Shaping a Nanobody Against a Nitroreductase Domain

The surface covered by this nanobody was mostly loop, with one short piece of helix, and mixed lysines and arginines with small nonpolar side chains. It belonged to a nitroreductase domain-containing protein from Gammaproteobacteria. All structures and changes in binding were computed from modelled interfaces, and none was measured.

Target sequence: MEDVNIPDIDFVLSSTRSVRKKLDYSRPISEEDLIDCINLAVQAPTGIIGENWRFLILTDKDRKADIATLYREILIEISSSQGIILKSSHLALMDRLHEIPCMIFVLAIGEPGSSVSEQVGFFGSILPAAWSLMVAMRARGIGTTWTSLLTSKSDDIAKILKIPEGVTQTVMFPAAYTLGAVLRPAVRKPAEDLIHWNSWDKLTSNPT

Starting nanobody: EVQLVESGGGLVQAGGSLRLSCVASGIIVVLEEIAWYRQPPGNERDWVATIGGDLTKYADSVKGRFTVSRDNAKNTLYLQMNSLEPEDTATYYCWDYEDDIWGQGTLVTVSS

Folding the sequences together gives this model.
């Protein structure tokens, strides 16, 4: 294996998170940066079926406004129906989403099957590419938010974006260069609490 | 807008204890991830501890001596500091990750 700079890889992997504040709404995202990031994203594993990913890049003002309206409706419905108070960062993004320089829709040609196994294969061939895209953008100073909320209104999204039948919507990334956003690793359970060795609920690698 | 106010600082003898408070006020939102930082005199801010959801993480220098807790009813984050050492002397700040907002700080002085 070739040498890589492990500290840089570990830093990017451990600190890439959604960015909803400190976004530069005045700076367009360069087409070169988008293409470079998507070229990296499509190095993600494909399943037996092969490549079925598509990326819809939205910069059009009127369509962004339509998407932003739907996003607001979804958040308000979740808050009211579930009694959840929205985080200040979610409100900040919601208030300015129509001004975001770029929205990236990660799409898959085809539809998931009904079984868990088929869905694992289908989304497992798309969502790794979406994650790689998020990481590649973060490495270039582009803040994004991972959201699947729009899928609850996928018919409306398809009408706005002219997405044909037989194309599955997954995640969308509102994207902008950052203005000094601070990204820190989240607090997570340590790996020792998450590992099962050789069989379920075997909490040590030792044979005994 | 969210505002954070620290309190509970003061002068304490080495080996003693203090509890700091961080109260959020203003427009009410859920504070999910809050950290404590400290700035020793003439030095940069150092990370102390973070609470995110039900999980906590501590800097090695305070592990076992400091405990972070939360009272959601009071919208307050606490830092319990035990077995204090002179090296713990600093201005202590709370920081809201989601909003990128700092409090004004509370001074802790640990005398030998």
């Amino acid at each position: 294996m070739e040498d890589v700079n492990i500290p840089d890889i570990d830093f990017v992997l451990s600190s890439t998170r959604s960015v909803r504040k400190k976004l530069d709404y005045s700076r367009p995202i360069s087409e070169e940066d988008l293409i470079d990031c998507i070229n990296l994203a499509v190095q993600a594993p494909t399943g037996i079926i092969g490549e079925n990913w598509r990326f819809l890049i939205l910069t059009d003002k009127d369509r962004k406004a339509d998407i932003a309206t739907l996003y607001r409706e979804i958040l308000i419905e979740i808050s009211s129906s579930q009694g959840i108070i929205l985080k200040s960062s979610h409100l900040a993004l919601m208030d300015r989403l129509h001004e975001i320089p770029c929205m990236i829709f990660v799409l898959a040609i085809g539809e998931p099957g009904s079984s868990v196994s088929e869905q694992v294969g289908f989304f497992g061939s798309i969502l790794p590419a979406a994650w790689s895209l998020m990481v590649a953008m973060r490495a270039r100073g582009i803040g994004t938010t991972w959201t699947s909320l729009l899928t609850s209104k996928s018919d409306d999204i398809a009408k706005i974006l002219k997405i044909p039948e037989g194309v599955t919507q997954t995640v969308m990334f509102p994207a902008a260069y950052t203005l000094g956003a601070v990204l820190r690793p989240a607090v997570r359970k340590p790996a020792e609490d998450l590992i099962h060795w050789n069989s379920w609920d075997k909490l040590t690698s030792n044979p005994t | 807008e969210v505002q954070l106010v620290e309190s509970g600082g003061g002068l304490v003898q080495a080996g003693g204890s203090l509890r700091l408070s961080c109260v959020a006020s203003g427009i009410i939102v859920v504070l999910e991830e809050i950290a404590w930082y400290r700035q020793p005199p003439g030095n940069e801010r150092d990370w102390v501890a973070t609470i995110g959801g039900d999980l906590t993480k501590y800097a090695d220098s305070v592990k076992g001596r400091f405990t972070v807790s939360r009272d959601n009813a009071k919208n307050t984050l606490y830092l319990q500091m035990n077995s204090l050492e002179p090296e713990d002397t600093a201005t202590y700040y709370c920081w809201d990750y989601e909003d990128d907002i700092w409090g004004q700080g509370t001074l802790v002085t640990v005398s030998s």

Numbering ran sequentially along each chain, without an antibody scheme. Residues named from 26 to 57 and from 95 to 100 are the binder's, and all others are the target's. Each variant was built on and compared with the template, the best design up to that point.

The first variant was Ile28Tyr + Asp99Phe. Ile28 in CDR1 grazed target Ile85, while Asp99 in CDR3 formed a salt bridge with Lys21 and a hydrogen bond to Ser88. Predicted stability was essentially unchanged, and the template stayed. Tyr28 rested on Ile85 and Phe99 on Lys21, Ser88 and Ser89, so added packing perhaps offset the lost polar bonds.

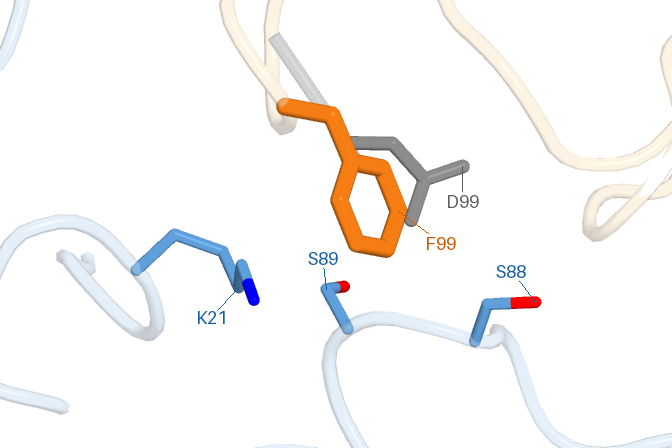
Asp99Phe near Lys21, Ser88 and Ser89, with the old side chain gray, the new one orange and target residues blue. Here and below, any dashes link polar atoms that lie close in one sampled model; the text goes by what most predictions agree on, which may be fewer bonds.

In Val30Tyr + Leu55Tyr + Lys57Met, Val30 had just reached Ile85. In CDR2, Leu55 had lain along Val187, Arg188 and Lys189, and Lys57 had brushed Val187. The combination was predicted to destabilize the complex severely. No reliable binding mode emerged, leaving the cause open.

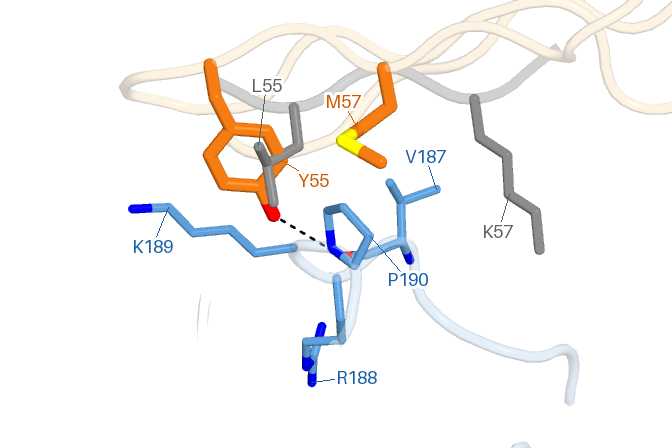
Leu55Tyr and Lys57Met beside target residues Val187 to Pro190.

Ile28Thr + Glu98Asp altered the light contact with Ile85 and a CDR3 glutamate hydrogen-bonded to Ser89. This pair was predicted to stabilize the complex and became the template. Thr28 made no lasting contact, but Asp98 kept the Ser89 bond and added a salt bridge to Lys87. The shorter acid probably suited that lysine, although neither replacement was tested alone.

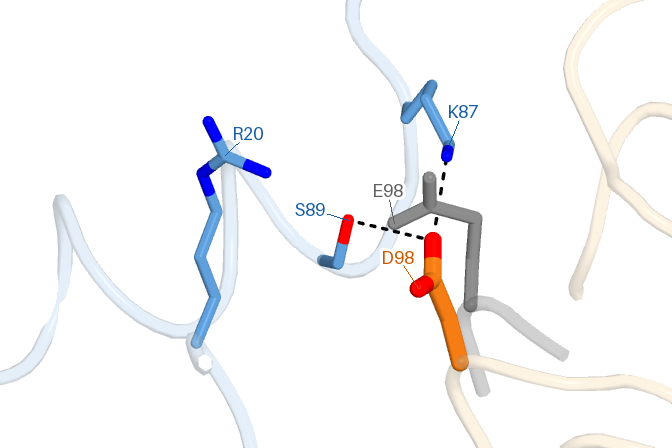
Glu98Asp with target Arg20, Lys87 and Ser89.

Tyr97Gly removed a CDR3 ring that lay against Arg17, Leu183 and Arg184 and hydrogen-bonded to the Arg184 backbone. The model predicted a less stable complex. Glycine only grazed Val182, and binder Glu33 lost its bridge to Arg17 while gaining contacts with Ala186 and Val187. The ring apparently filled space that glycine could not.

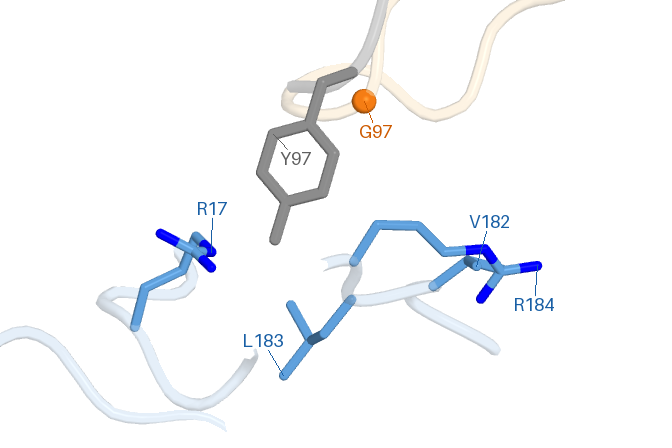
Tyr97Gly with target Arg17, Val182, Leu183 and Arg184.

Glu32Asp shortened a CDR1 acid at the fringe of Lys87 and Ser88. It made no appreciable difference to predicted stability and was not kept. Asp32 bridged to Lys87, but binder Leu31 left Ile85 and Asp98 left Ser89, so gains and losses may have cancelled.

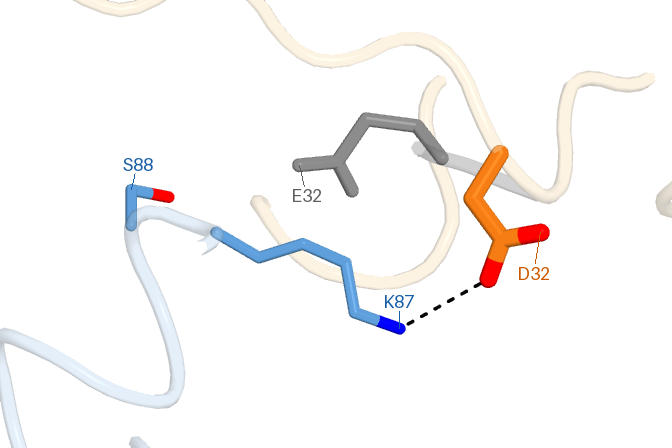
Glu32Asp beside target Lys87 and Ser88.

Glu33Pro replaced the CDR1 residue that formed a salt bridge with Arg17. A large destabilization was predicted, and the binder could not be placed with confidence. Proline lacks the charge and also constrains the backbone, and either could have mattered.

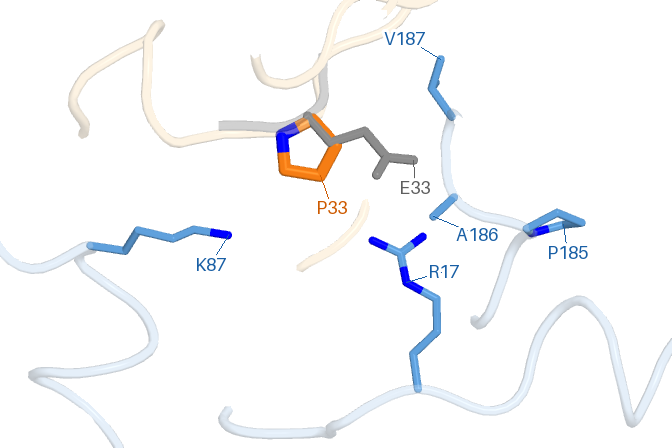
Glu33Pro laid onto the template's pose, near target Arg17, Lys87 and Pro185 to Val187.

Glu33Arg + Asp100Asn changed the same partner of Arg17, along with a CDR3 aspartate that bridged to Lys22 and touched Val182. Predicted stability fell sharply, with no dependable pose. An arginine facing Arg17 would be expected to repel it, though a contribution from Asn100 could not be excluded.

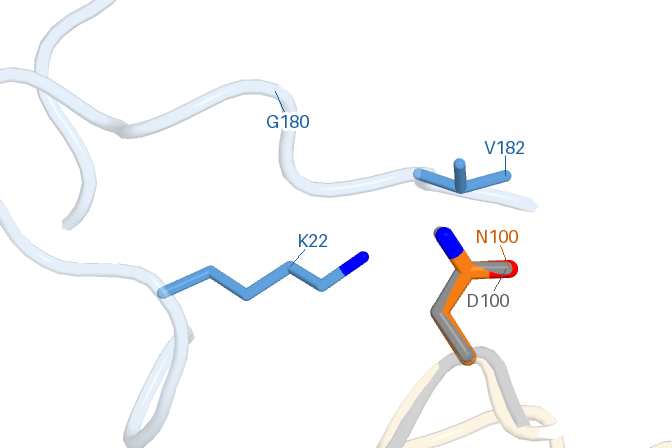
Asp100Asn laid onto the template's pose, near target Lys22, Gly180 and Val182.

Asp100Leu exchanged that partner of Lys22 and Val182 for a nonpolar residue. It was predicted to stabilize the complex and was carried forward. Leu100 packed against Lys22 and Ala181, and its backbone hydrogen-bonded to Lys22. Elsewhere, Glu32 bridged to Lys87 and Glu33 reached Ala186 and Val187, while Asp98 left Ser89. Lysine has a long hydrocarbon stem, and covering it, together with these adjustments, plausibly outweighed the lost charge pair.

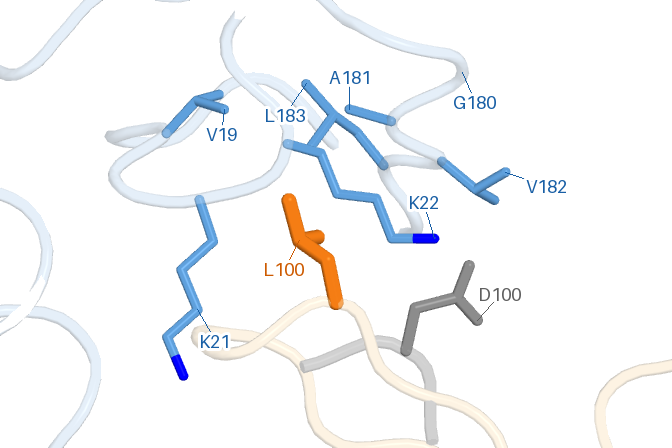
Asp100Leu among target Val19, Lys21, Lys22 and Gly180 to Leu183.

Leu31Tyr + Leu55Phe put rings in place of the leucines resting on Ile85 and on Val187 to Lys189. The pair was predicted to destabilize the complex. Tyr31 merely skimmed Lys87, Phe55 no longer packed against Arg188, and Leu100 lost Ala181. The larger side chains seemed to fit less closely.

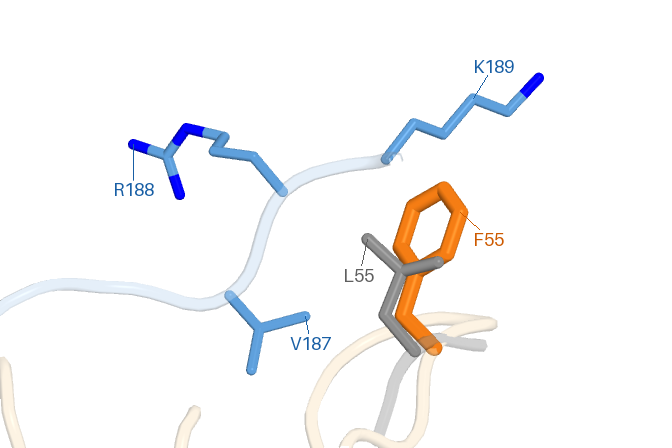
Leu55Phe against target Val187, Arg188 and Lys189.

Leu31Tyr + Gly52Lys + Asp98Gly involved the leucine on Ile85, a CDR2 glycine close to Val187, and the aspartate that now bridged Arg17 and Lys87. The resulting complex was predicted to be less stable. The Tyr31 backbone bonded to Lys87, but Gly98 formed no salt bridges and Glu32 lost its own. Lys52 touched Val187 while bringing positive charge near Arg188. Poorer charge matching was a likely cause.

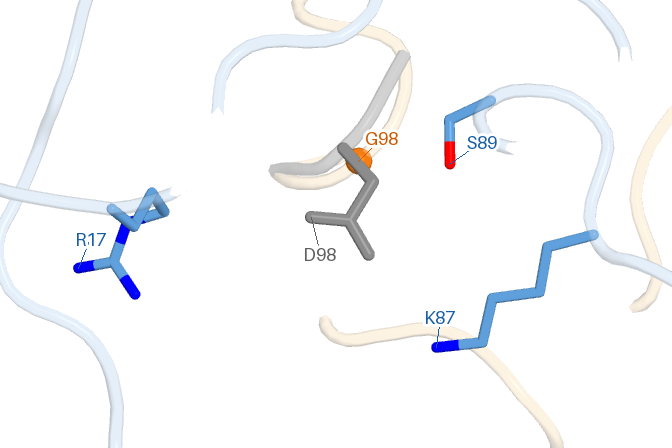
Asp98Gly with target Arg17, Lys87 and Ser89.

Gly52Val + Leu100Val changed the glycine beside Val187 and the leucine on Lys22 and Ala181. The prediction was a marked destabilization. Val100 touched Ala181 and Val182 but lost Lys22. Val52 pressed on Val187, while Glu33 and Leu55 lost that residue and Glu33 also lost a bridge to Arg188. Crowding at position 52, shorter reach at 100, or both may have been responsible.

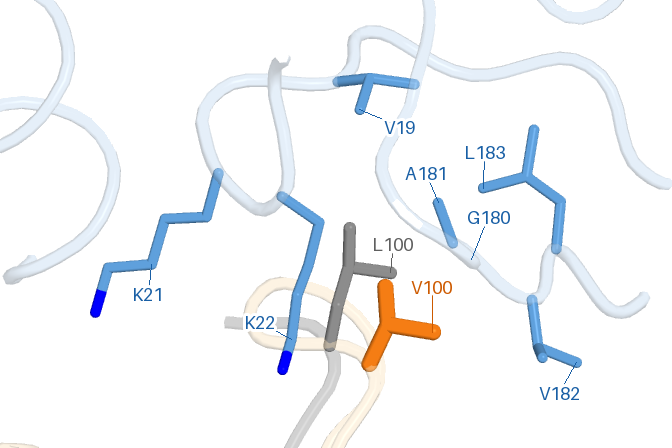
Leu100Val among target Val19, Lys21, Lys22 and Gly180 to Leu183.

In Tyr97Met + Leu100His, the tyrosine had covered Arg17 and Arg184 to Ala186, and the leucine Lys22 and Ala181. Predicted stability stayed about level, so the template stood. Met97 retained Arg17 and Ala186, while His100 added Lys21 and a hydrogen bond to the Val182 backbone. These additions may have compensated for reduced packing at 97 and for Glu33 and Asp98 losing their bridges to Arg17.

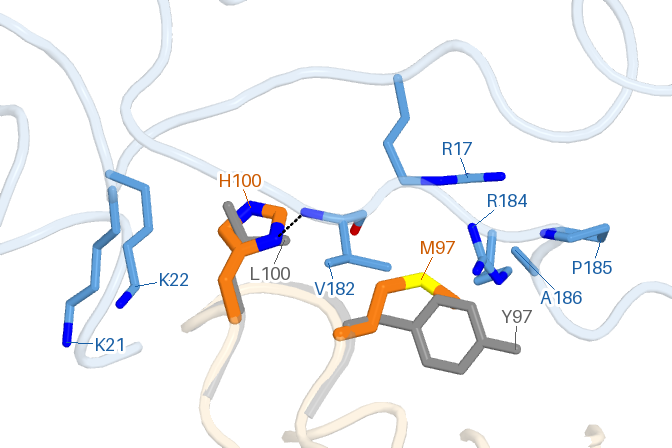
Tyr97Met and Leu100His with target Arg17, Lys21, Lys22, Val182 and Arg184 to Ala186.

Asp98Tyr + Leu100Trp placed aromatic residues where the template bridged Arg17 and Lys87 and packed against Lys22 and Ala181. Together they were predicted to destabilize the complex. Trp100 spread onto Val19, Lys21 and Val182, and Tyr98 hydrogen-bonded to Arg17, but the salt bridges from positions 98 and 32 disappeared. Broader contact apparently did not repay the lost charge pairing.

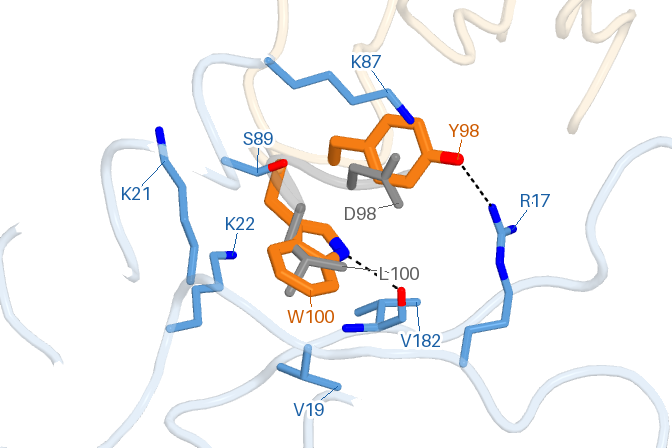
Asp98Tyr and Leu100Trp with target Arg17, Val19, Lys21, Lys22, Lys87, Ser89 and Val182.

Trp95Gln + Tyr97Trp + Leu100Ala reworked CDR3, where Trp95 lay on Val182 and Arg184, Tyr97 on Arg17 and Arg184 to Ala186, and Leu100 on Lys22 and Ala181. The model predicted a far less stable complex and found no convincing pose. Disturbing so much packing at once probably explained this, but no single replacement could be blamed.

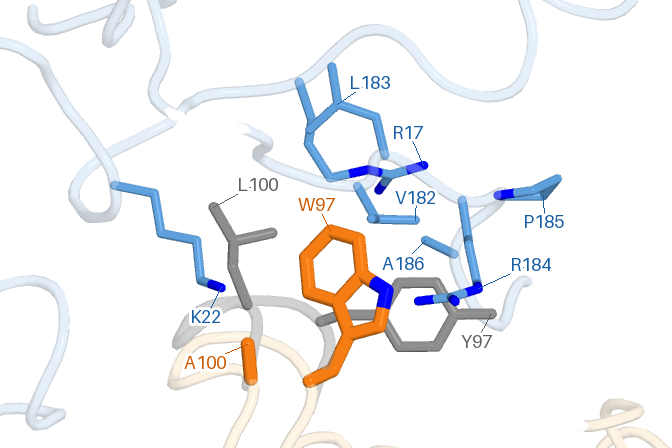
Tyr97Trp and Leu100Ala near target Arg17, Lys22 and Val182 to Ala186.

Gly26Thr + Leu31Met + Trp95Met altered a CDR1 glycine at the edge of Ser88, the leucine on Ile85, and the tryptophan on Val182 and Arg184. This set was predicted to destabilize the complex strongly. Thr26 and Met31 held no steady contact, and Met95 kept only Val182. Glu33 lost Val187 and Arg188, and Tyr97 lost Arg17, suggesting that the binder had shifted.

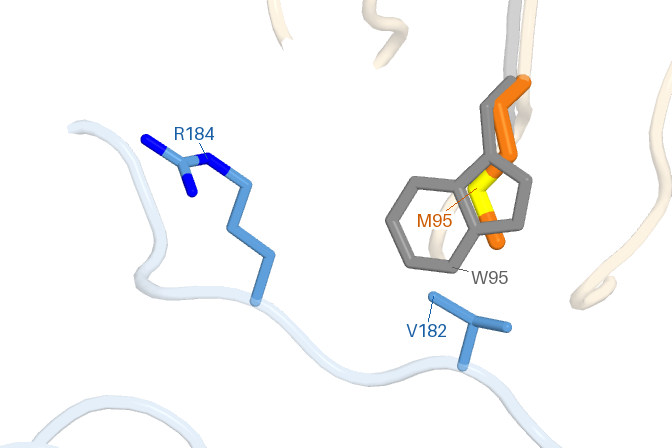
Trp95Met with target Val182 and Arg184.

Leu31Lys + Asp99Ala replaced the leucine on Ile85 and the aspartate bonded to Lys21 and Ser88. Predicted stability declined. Lys31 bonded to Lys87 through its backbone, and Ala99 scarcely reached Lys21. Asp98 gained Arg20 and Ser89, but it lost Arg17, as did Glu33 and Tyr97. Unlike the earlier phenylalanine, alanine offered little packing in exchange for the acid, which may have contributed.

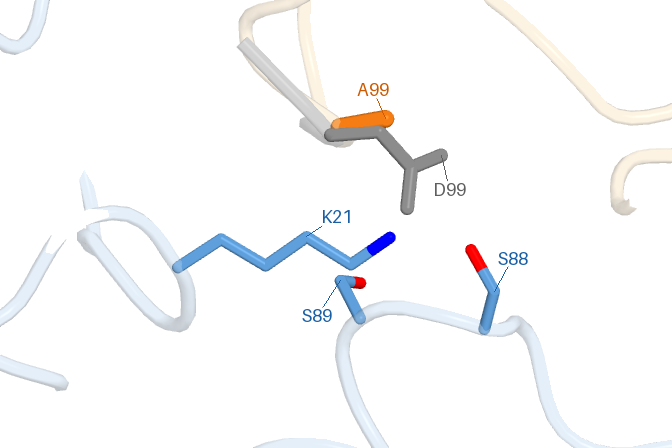
Asp99Ala with target Lys21, Ser88 and Ser89.

Val30Glu + Ile34Met + Thr50Leu changed two CDR1 residues without steady target contact and a CDR2 threonine resting on Val187. The variant was predicted to stabilize the complex and became the template. Leu50 covered both Ala186 and Val187, which Glu33 released, while Glu30 and Met34 stayed clear of the target. Better nonpolar packing was the simplest explanation, although indirect effects of the other two remained possible.

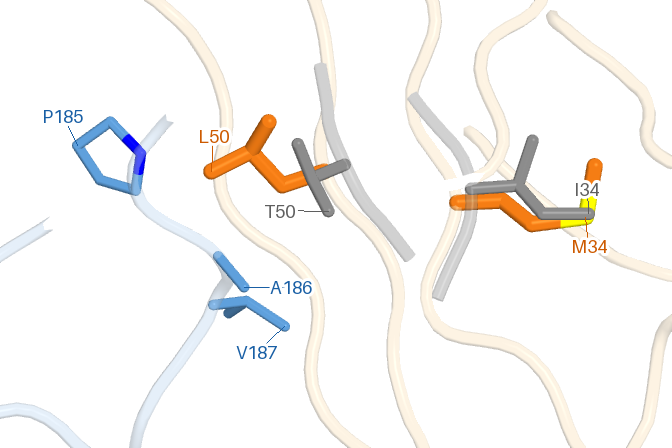
Thr50Leu and Ile34Met near target Pro185, Ala186 and Val187.

Gly26Lys + Leu50Tyr + Leu55Arg replaced the glycine near Ser88 and the leucines that together covered Ala186 to Lys189. The combination was predicted to destabilize the complex. Lys26 and Tyr50 touched the same residues as their predecessors. Arg55 bonded to the Val187 backbone but lost Lys189 and sat near Arg188, where repulsion was likely.

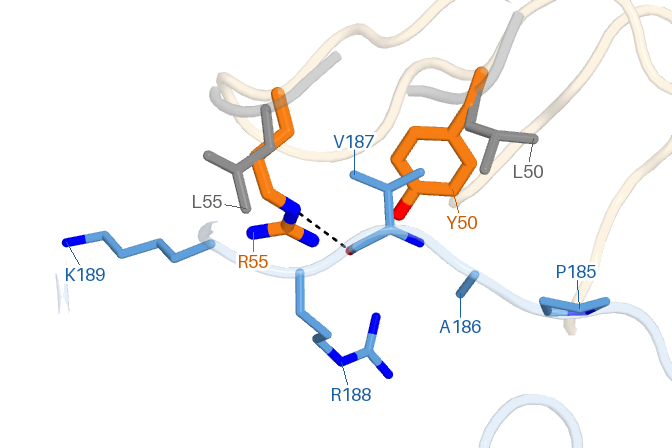
Leu50Tyr and Leu55Arg along target Pro185 to Lys189.

The best design therefore carried Ile28Thr + Val30Glu + Ile34Met + Thr50Leu + Glu98Asp + Asp100Leu. It was predicted to form a far more stable complex than the starting nanobody, with a confidently modelled interface.

Final nanobody: EVQLVESGGGLVQAGGSLRLSCVASGITVELEEMAWYRQPPGNERDWVALIGGDLTKYADSVKGRFTVSRDNAKNTLYLQMNSLEPEDTATYYCWDYDDLIWGQGTLVTVSS

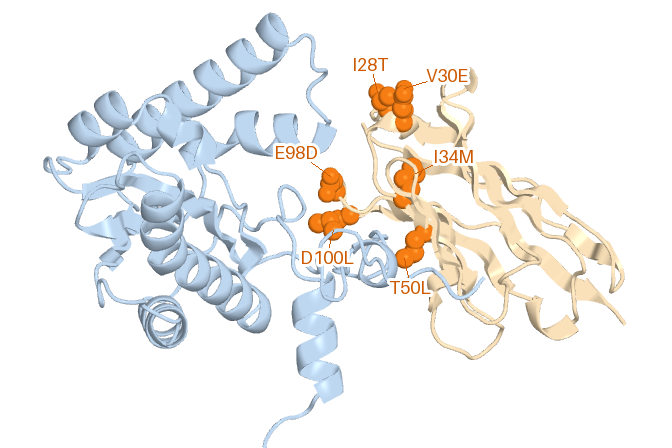
The final complex, with the target pale blue, the binder pale orange and side chains that differ from the start shown as orange spheres.

The predictions favored a binder that met this basic surface with well-placed acids: Glu33 for target Arg17 and Arg188, Asp98 for Arg17 and Lys87, and Glu32 for Lys87, where aspartate served about equally. Asp99 paired with Lys21 and Ser88, though a variant with phenylalanine there held level. Packing came from Trp95 on Val182, a large residue such as Tyr97 across Arg17 and Arg184 to Ala186, and leucines at 31 for Ile85, at 50 and 55 for Ala186 to Lys189, and at 100 for Lys21 and Lys22. The model disfavored losing the acid at 33 or 98, shrinking 95 or removing the side chain at 97, enlarging Gly52, putting rings at 31 or 55, and bringing positive charge near Arg17 or Arg188, although most of these warnings rested on variants with several replacements.